Designing a minibinder against a DUF2867 domain-containing protein

The starting design is a 70-residue minibinder with two helices, and modelling gives it no reliable position on its target, a DUF2867 domain-containing protein from Pseudomonadota. All structures and binding outcomes here are computational estimates, and none has been measured.

Target sequence: MHGYQRIEQSDLPPASRLSPSYGRADFADAFSVALPDAACGDAEVLARHVFTKQPAWIALLLRCRDTLVQPFGLKRTVDLEADGDDRISLFRVFERHADEIVLGEDDSHLDFRVSVLVQPSSRGQPRRLTVTTLVFYRRALGRAYIALIAPFHRAVVRASLQRAQQHGWPDASRRAADTE

Starting design: GSSIHVFYQNFRAFADLVDALYEVRRRLRRSRGSSGRRRRRLRREARRVRAAMRALLALMRLAVAREEAQ

Backbone model:
């Protein structure tokens, strides 16, 4: 297991542009992993790397879920992917910075934000990539449901970061316009 | 495909199924005095919605178990 870094659940990073909202979030967590020195430091490049490469078993679960909801007239994954807004994967881009990108969606049940933040190196410590999730309930159901699926959310975020690391991080010469 | 939208998509699907179940239960309450055929059809629909909710939760639990095994 040479070269792989541990993916850790961490405190919410104070440096995130989401930090003014931490106190009012109904659900919040963060996961981080150390970046190798050669890795790109551009948050958008890293976010696209994390969010556009997923294990085949997650893709299978999404197809099963789409089949379950089809008879009830609920939106499928492909219906959401057809949206033409400024998006990474299916999420709207709310803020774009060199060291942080904030994604999310506003919905009748809840609003959520996901931050991908590159935290600078400090003495003896590598840069870290931190994915922070905030959820704001619109309805009482959202609170109960989030508690029910929080382990699933944690598993998905961990798997996404591990998969991204296993594929190798984009190198420092990579620019956001070059990714796709 | 994206890994993080899986959480959002499953939340939406589950919330919409709960709304559907609430509506079917409402219609059952309002159908007191209706034909047995109509009431039986509504009960069957409620059973289908609950089955879909259970299947969705099982898929999510499978994903958690797979991640924990790694």
């Amino acid at each position: 297991m040479h070269g792989y870094q541990r993916i850790e659940q961490s405190d919410l990073p104070p440096a995130s542009r989401l930090s003014p909202s931490y106190g009012r979030a109904d659900f919040a967590d963060a996961f981080s992993v150390a970046l190798p020195d050669a890795a790109c430091g551009d948050a958008e490049v890293l976010a696209r790397h994390v969010f556009t490469k997923q294990p085949a078993w997650i893709a299978l679960l999404l197809r099963c879920r789409d089949t379950l909801v089809q008879p009830f007239g609920l939106k499928r994954t492909v219906d959401l992917e057809a949206d033409g807004d400024d998006r990474i994967s299916l999420f709207r881009v709310f803020e774009r910075h060199a060291d942080e990108i904030v994604l999310g969606e506003d919905d009748s049940h809840l609003d959520f934000r996901v931050s991908v933040l590159v935290q600078p190196s400090s003495r003896g410590q590598p840069r870290r990539l931190t994915v922070t999730t905030l959820v704001f309930y619109r309805r009482a159901l959202g609170r109960a449901y989030i508690a029910l699926i929080a382990p699933f959310h944690r598993a998905v975020v961990r798997a996404s970061l591990q998969r991204a690391q296993q594929h190798g991080w984009p190198d420092a010469s990579r620019r956001a316009a070059d990714t796709e | 495909g994206s890994s993080i939208h899986v959480f959002y998509q499953n939340f939406r699907a589950f919330a919409d199924l709960v709304d559907a179940l609430y509506e079917v239960r409402r219609r059952l309450r309002r159908s007191r005095g209706s034909s047995g055929r109509r009431r039986r059809r509504l009960r069957r629909e409620a059973r289908r919605v609950r089955a879909a909710m259970r299947a969705l939760l099982a898929l999510m639990r499978l994903a958690v178990a797979r991640e924990e095994a790694q």

Each round edits the running best, initially the starting design, and is compared with it. Edits always name binder residues, and the target's residues are marked as such.

Round 1. S3D is predicted to leave binding about the same. It puts a negative charge near the start of helix 1, but the binder has no dependable placement with either serine or aspartate. The edit is dropped.

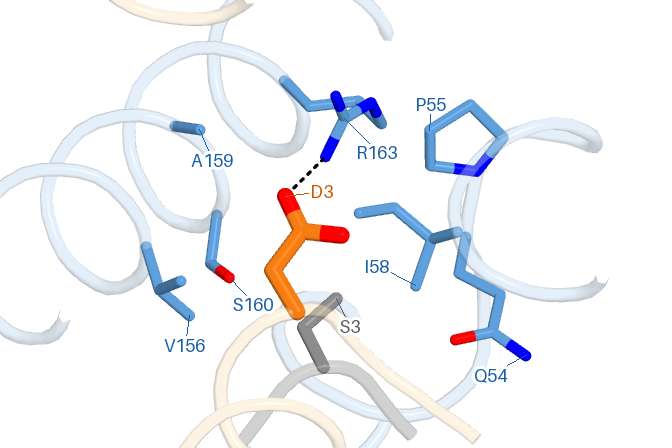
S3D among target residues including Q54, I58, V156 and S160, with the old side chain gray, the new one orange and the target's residues blue. Each close-up shows one of several predicted models, with close polar atoms joined by dashes; the text goes by what most predictions agree on, which may be fewer bonds.

Round 2. With F7I+F11M, expected binding hardly moves. Two aromatic rings on helix 1 give way to smaller side chains that are still hydrophobic. The binder remains unplaced, and the starting design stays.

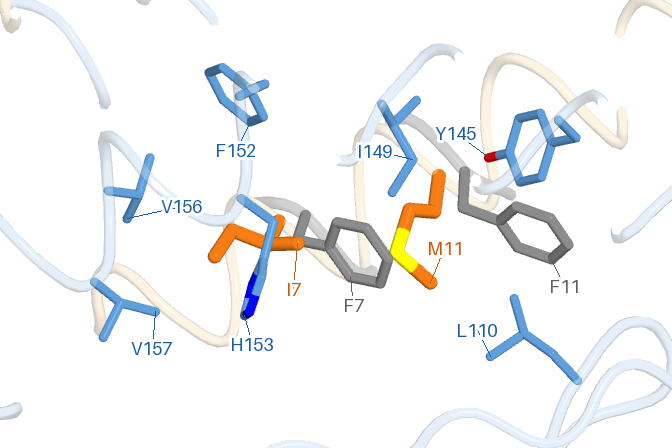
F7I+F11M, with target L110, Y145, I149, F152 and H153.

Round 3. F7D+A15M makes no appreciable difference to predicted stability. Helix 1 trades a ring for a carboxylate and gains a longer hydrophobic side chain. With no settled interface, this says little about what either position prefers, and neither edit is kept.

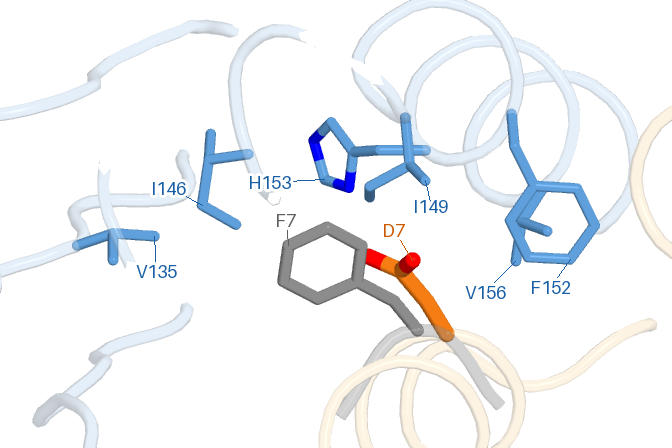
F7D beside target I149, F152, H153 and V156.

Round 4. F7K+M60F is expected to be a weaker binder. It adds a positive charge to helix 1 and a ring to helix 2. Neither design docks convincingly, so contacts cannot explain the decline. Both edits are discarded.

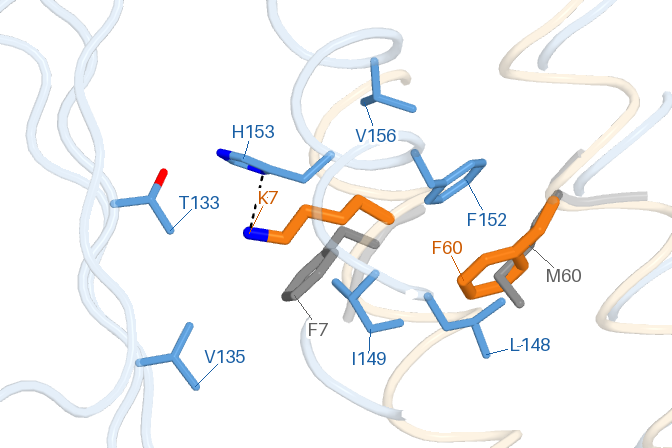
F7K+M60F, with target L148, I149, F152 and H153.

Round 5. Y8W+Q9M leaves the predicted stability of the complex essentially unchanged. A larger ring and a methionine make these neighbouring helix 1 positions more hydrophobic, yet no clear binding mode emerges. The pair is set aside.

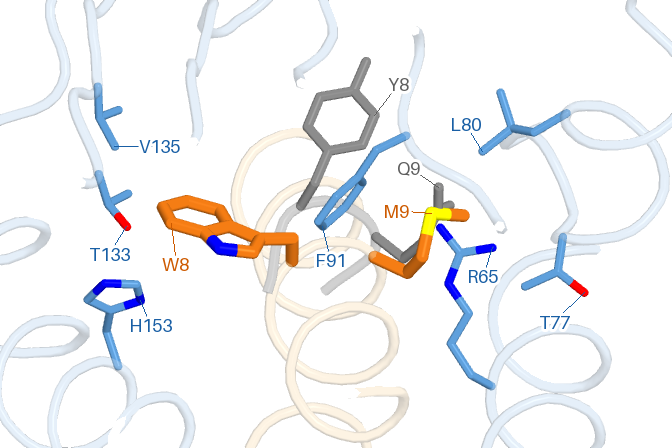
Y8W+Q9M near target R65, T77, L80, F91 and T133.

Round 6. N10L+V64T is expected to bind about as well as the starting design. Helix 1 loses a polar group and helix 2 gains one. The binder's position is still uncertain, and the running best stands.

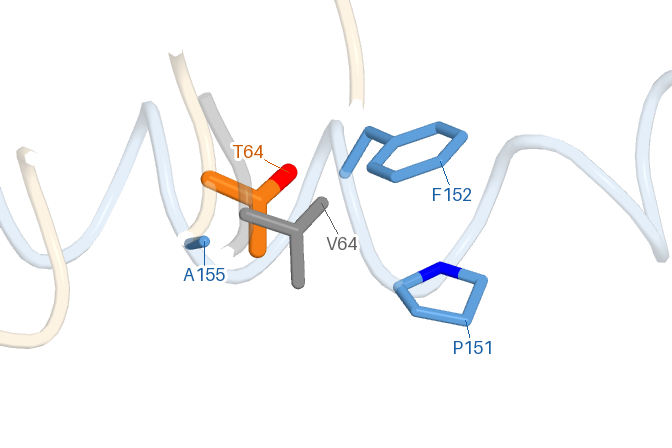
V64T next to target P151, F152 and A155.

Round 7. S3A+A20Q is predicted to stabilize the complex, and the binder now takes a definite position. A3 grazes target Q54, I58, V156 and S160, while Q20, farther along helix 1, hydrogen-bonds to the backbone of target F72. Alanine favors a helix and suits nonpolar neighbours, and glutamine can reach a backbone group that alanine cannot. Either may contribute, since they are not tested apart. Both are carried forward.

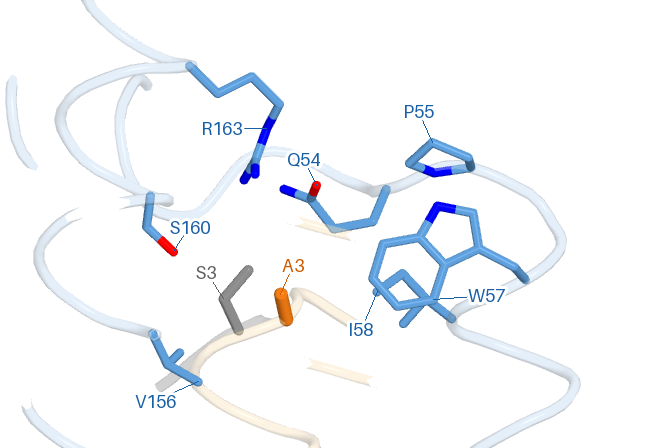
S3A, with target Q54, I58, V156 and S160.

Round 8. Q9Y is expected to give a stronger binder. The glutamine's backbone hydrogen-bonds to target R65. Tyrosine keeps that bond and also rests against target L62, T77 and L80, so the gain plausibly comes from a large ring covering nonpolar surface. Helix 1 adjusts too: binder F11 and A15 reach target L110 and H109 respectively, while binder F7 leaves target V156 and binder Y8 loses its hydrogen bond and packing with target T133. This becomes the running best.

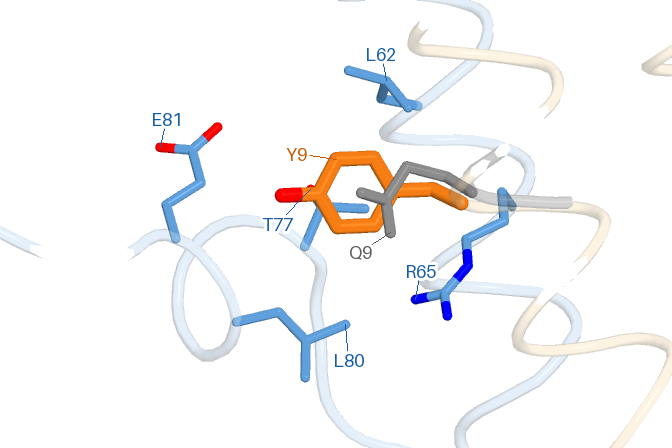
Q9Y among target L62, R65, T77 and L80.

Round 9. L17A+R25H is predicted to destabilize the complex greatly. In the running best, binder L17 lies against target F72 and L74, whereas binder R25 only brushes target Y145. After these helix 1 edits, the binder cannot be placed reliably. Losing the leucine's hydrophobic contact is the likelier cause, though R25H may share in it. Both are rejected.

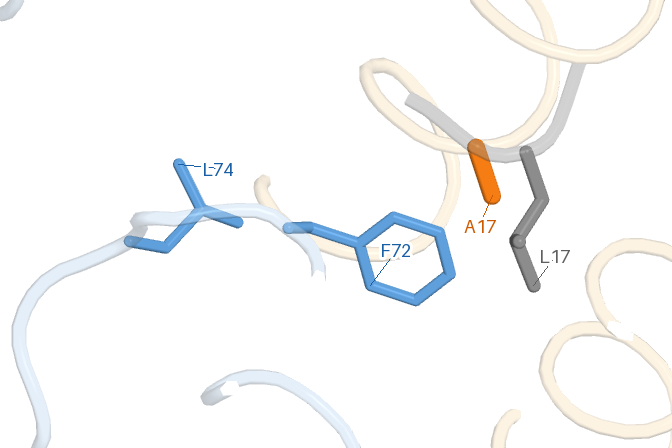
L17A beside target F72 and L74.

Round 10. G1H+Y9R is expected to be a far weaker binder. Binder G1 has only glancing contact with target T52, K53, Q54 and S89, while Y9 covers target L62, T77 and L80. The edited design has no trustworthy placement. Arginine is probably a poor match for a leucine-lined patch beside target R65, although the added bulk at the N-terminus could also matter. G1 and Y9 stay.

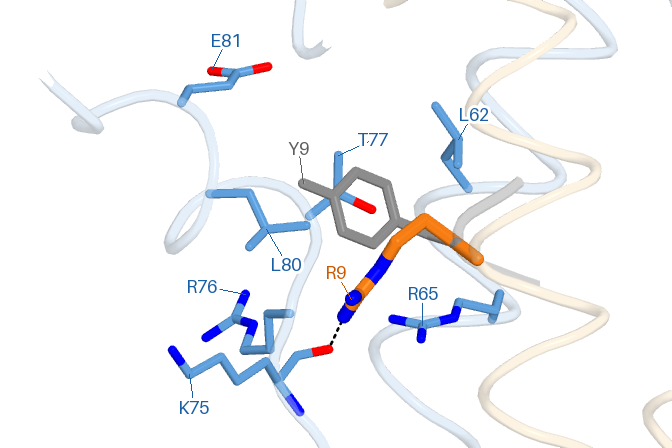
Y9R, with target L62, R65, T77 and L80.

Round 11. Y8T+V64F is predicted to destabilize the complex. Binder Y8 lies against target F91 and F112 and hydrogen-bonds to target H153, and the short threonine retains only F112. On helix 2, V64 fits against target A155 and V156, but the larger phenylalanine merely skims A155. Binder F11 also shifts from target I149 to Y145, and binder V18 and L57 lose packing. Both edited sites appear to fit less well, and the pair is dropped.

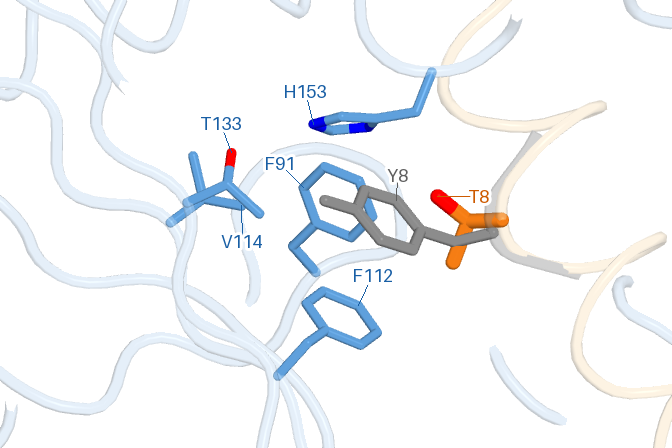
Y8T near target F91, F112, T133 and H153.

Round 12. R12Q+E67A is expected to make a far stronger binder. On helix 1, R12 contacts target L80 and forms a salt bridge with target D107, while the neutral Q12 stays against D107 through a hydrogen bond. On helix 2, E67 has a salt bridge with target R163 and a hydrogen bond to target S160, while A67 just grazes target W57 and A159. These lost interactions do not explain the gain. Shorter side chains may let the helices seat better: binder G1 and H5 gain hydrogen bonds to target S89 and the L90 backbone respectively, and binder V64 reaches target F152. The edits go forward together, their separate effects unknown.

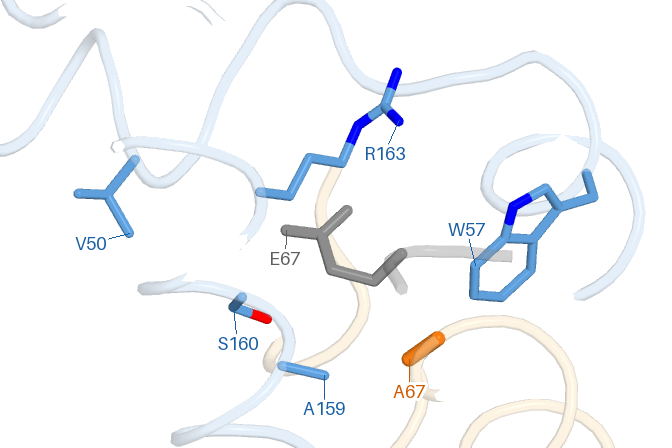
E67A, with target W57, A159, S160 and R163.

Round 13. F7K+A63W brings a large predicted destabilization. Binder F7 nestles among target I149, F152, H153 and V156. Lysine hydrogen-bonds to H153 but loses F152 and V156, and its charge seems ill suited to this largely hydrophobic patch. On helix 2, W63 presses against target W57, L61 and V156, where alanine makes little contact. The N-terminal end loosens, with binder G1 losing its bond to target S89 and binder I4 leaving target V156 and S160. Either edit could be responsible, and neither is kept.

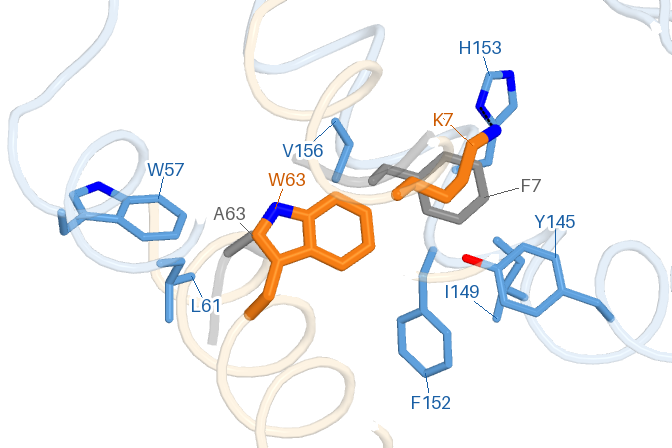
F7K+A63W among target W57, L61, I149, F152, H153 and V156.

Round 14. A63M+Q70E is expected to be a weaker binder. Like tryptophan, M63 adds contact with target W57, L61 and V156. At the C-terminus, Q70 hydrogen-bonds to target R163, whereas E70 bonds to target W57 instead, despite a charge that could pair with arginine. Binder I4, F7 and F11 each lose a contact, though helix 1 gains others. Bulk at position 63 may displace that helix, but both larger residues come with a second edit. The running best is retained.

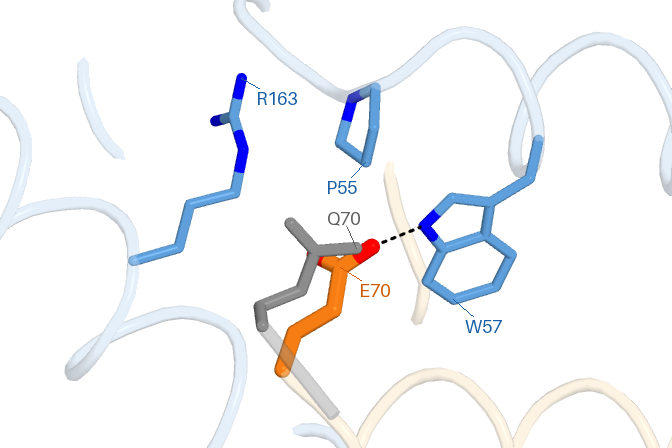
Q70E beside target P55, W57 and R163.

Round 15. With S2E+R66V, the complex is predicted to be less stable. Binder S2, just ahead of helix 1, touches target F51 and Q54, and glutamate keeps only F51. Position 66 on helix 2 contacts target W57 as either arginine or valine. Binder G1 loses its bond to target S89, which binder H5 picks up, and binder I4 leaves target V157 and S160. This suggests a disturbed N-terminal fit, without clearing R66V. Both edits are discarded.

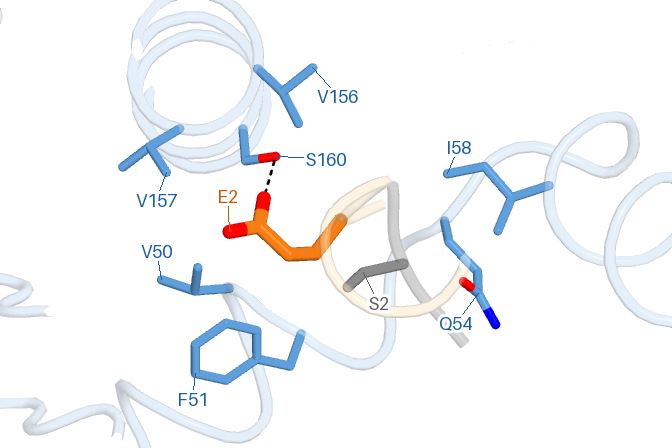
S2E, with target V50, F51 and Q54.

Round 16. Y9H+A13L is expected to be a much weaker binder. Binder Y9 by now contacts target R65, T77, L80, L90 and F91 and hydrogen-bonds to the L90 backbone. The smaller, more polar histidine engages only R65. L13 settles against target R65, V69 and L74, which alanine only skims, but binder H5 loses its hold on target F51 and L90. Given round 8, losing tyrosine is the likely cost, although leucine could also shift helix 1. The pair is rejected.

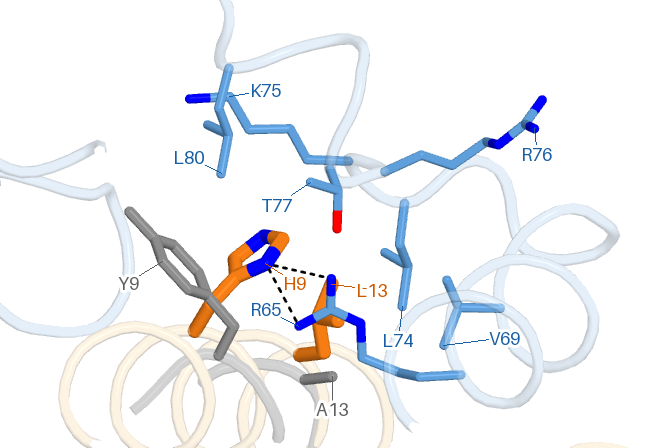
Y9H+A13L near target R65, V69, L74, T77 and L80.

Round 17. A67S leaves predicted binding about where it was. Both small side chains sit lightly against target W57 and A159, and the hydroxyl finds no hydrogen-bond partner on the target. Alanine stays.

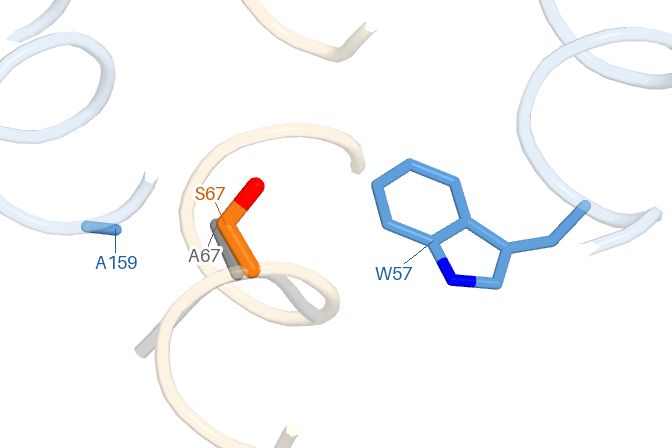
A67S next to target W57 and A159.

Round 18. I4L+Y8M is predicted to stabilize the complex. L4 keeps the isoleucine's contacts with target F51, F91 and V156, exchanging V157 and S160 for V114 on a target strand. M8 keeps target F91 and F112 and exchanges E105 for T133. Nearby, binder Y9 reaches target F112, binder F11 reaches target V135, and binder Q12 bonds to the backbone of target L110, though binder H5 loses its bond to target L90. Leucine and flexible methionine may seat helix 1 better against the strands, with methionine offering a reach that threonine lacks. Both are kept, and the credit cannot be divided.

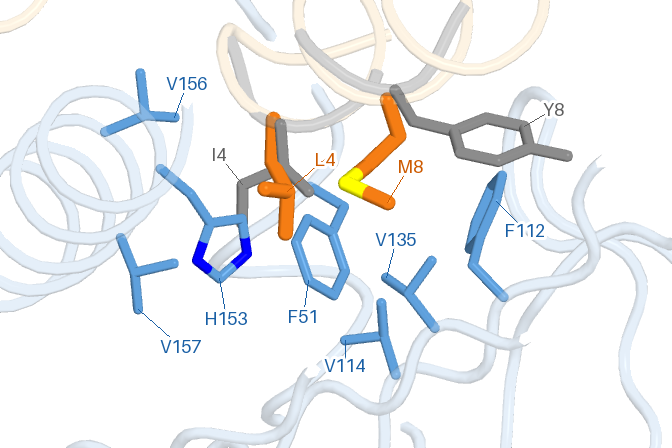
I4L+Y8M among target F51, F112, V114, V135 and V156.

The best design overall comes from round 18 and carries S3A+I4L+Y8M+Q9Y+R12Q+A20Q+E67A. It is expected to be a far stronger binder than the start, and its modelled interface is well defined.

Final design: GSALHVFMYNFQAFADLVDQLYEVRRRLRRSRGSSGRRRRRLRREARRVRAAMRALLALMRLAVARAEAQ

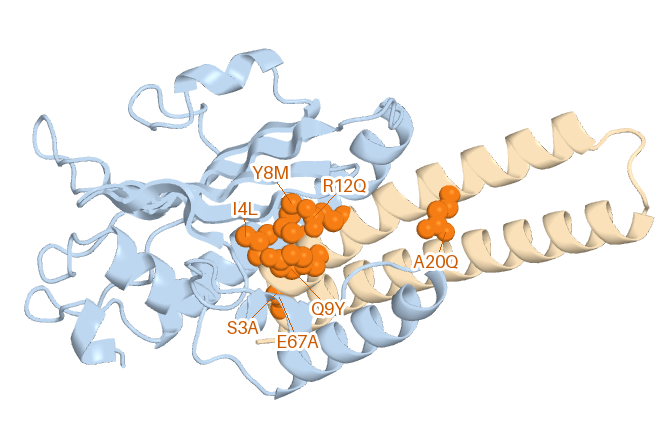
The whole final complex, with the target pale blue, the binder pale orange and side chains that differ from the start as orange spheres.

The predictions favor a binder whose first helix lays hydrophobic side chains across the target's helices and strands. Binder L4 and M8 supply aliphatic bulk around target F51, F91, F112 and V114, binder F7 covers target I149, F152 and V156, and binder F11 reaches target L110 and V135. Tyrosine at position 9 has the clearest support as a single edit, and in the final design it combines packing around target L80 and F91 with hydrogen bonds to target E105 and the L90 backbone. Farther along, binder L17 covers target F72 and L74, and neutral glutamines at 12 and 20 bond to the target backbone.

Helix 2 adds hydrophobic support, with binder L56 against target L68 and V69 and binder V64 against target F152 and V156. Small residues appear to suit positions 63 and 67. The predictions argue against charge at 2, 7 or 9, short side chains at 8 or 17, histidine at 9, and bulk at 63 or 64, though each of these warnings rests on paired edits. Overall they favor a well-seated first helix, even at the price of salt bridges or extra contacts elsewhere.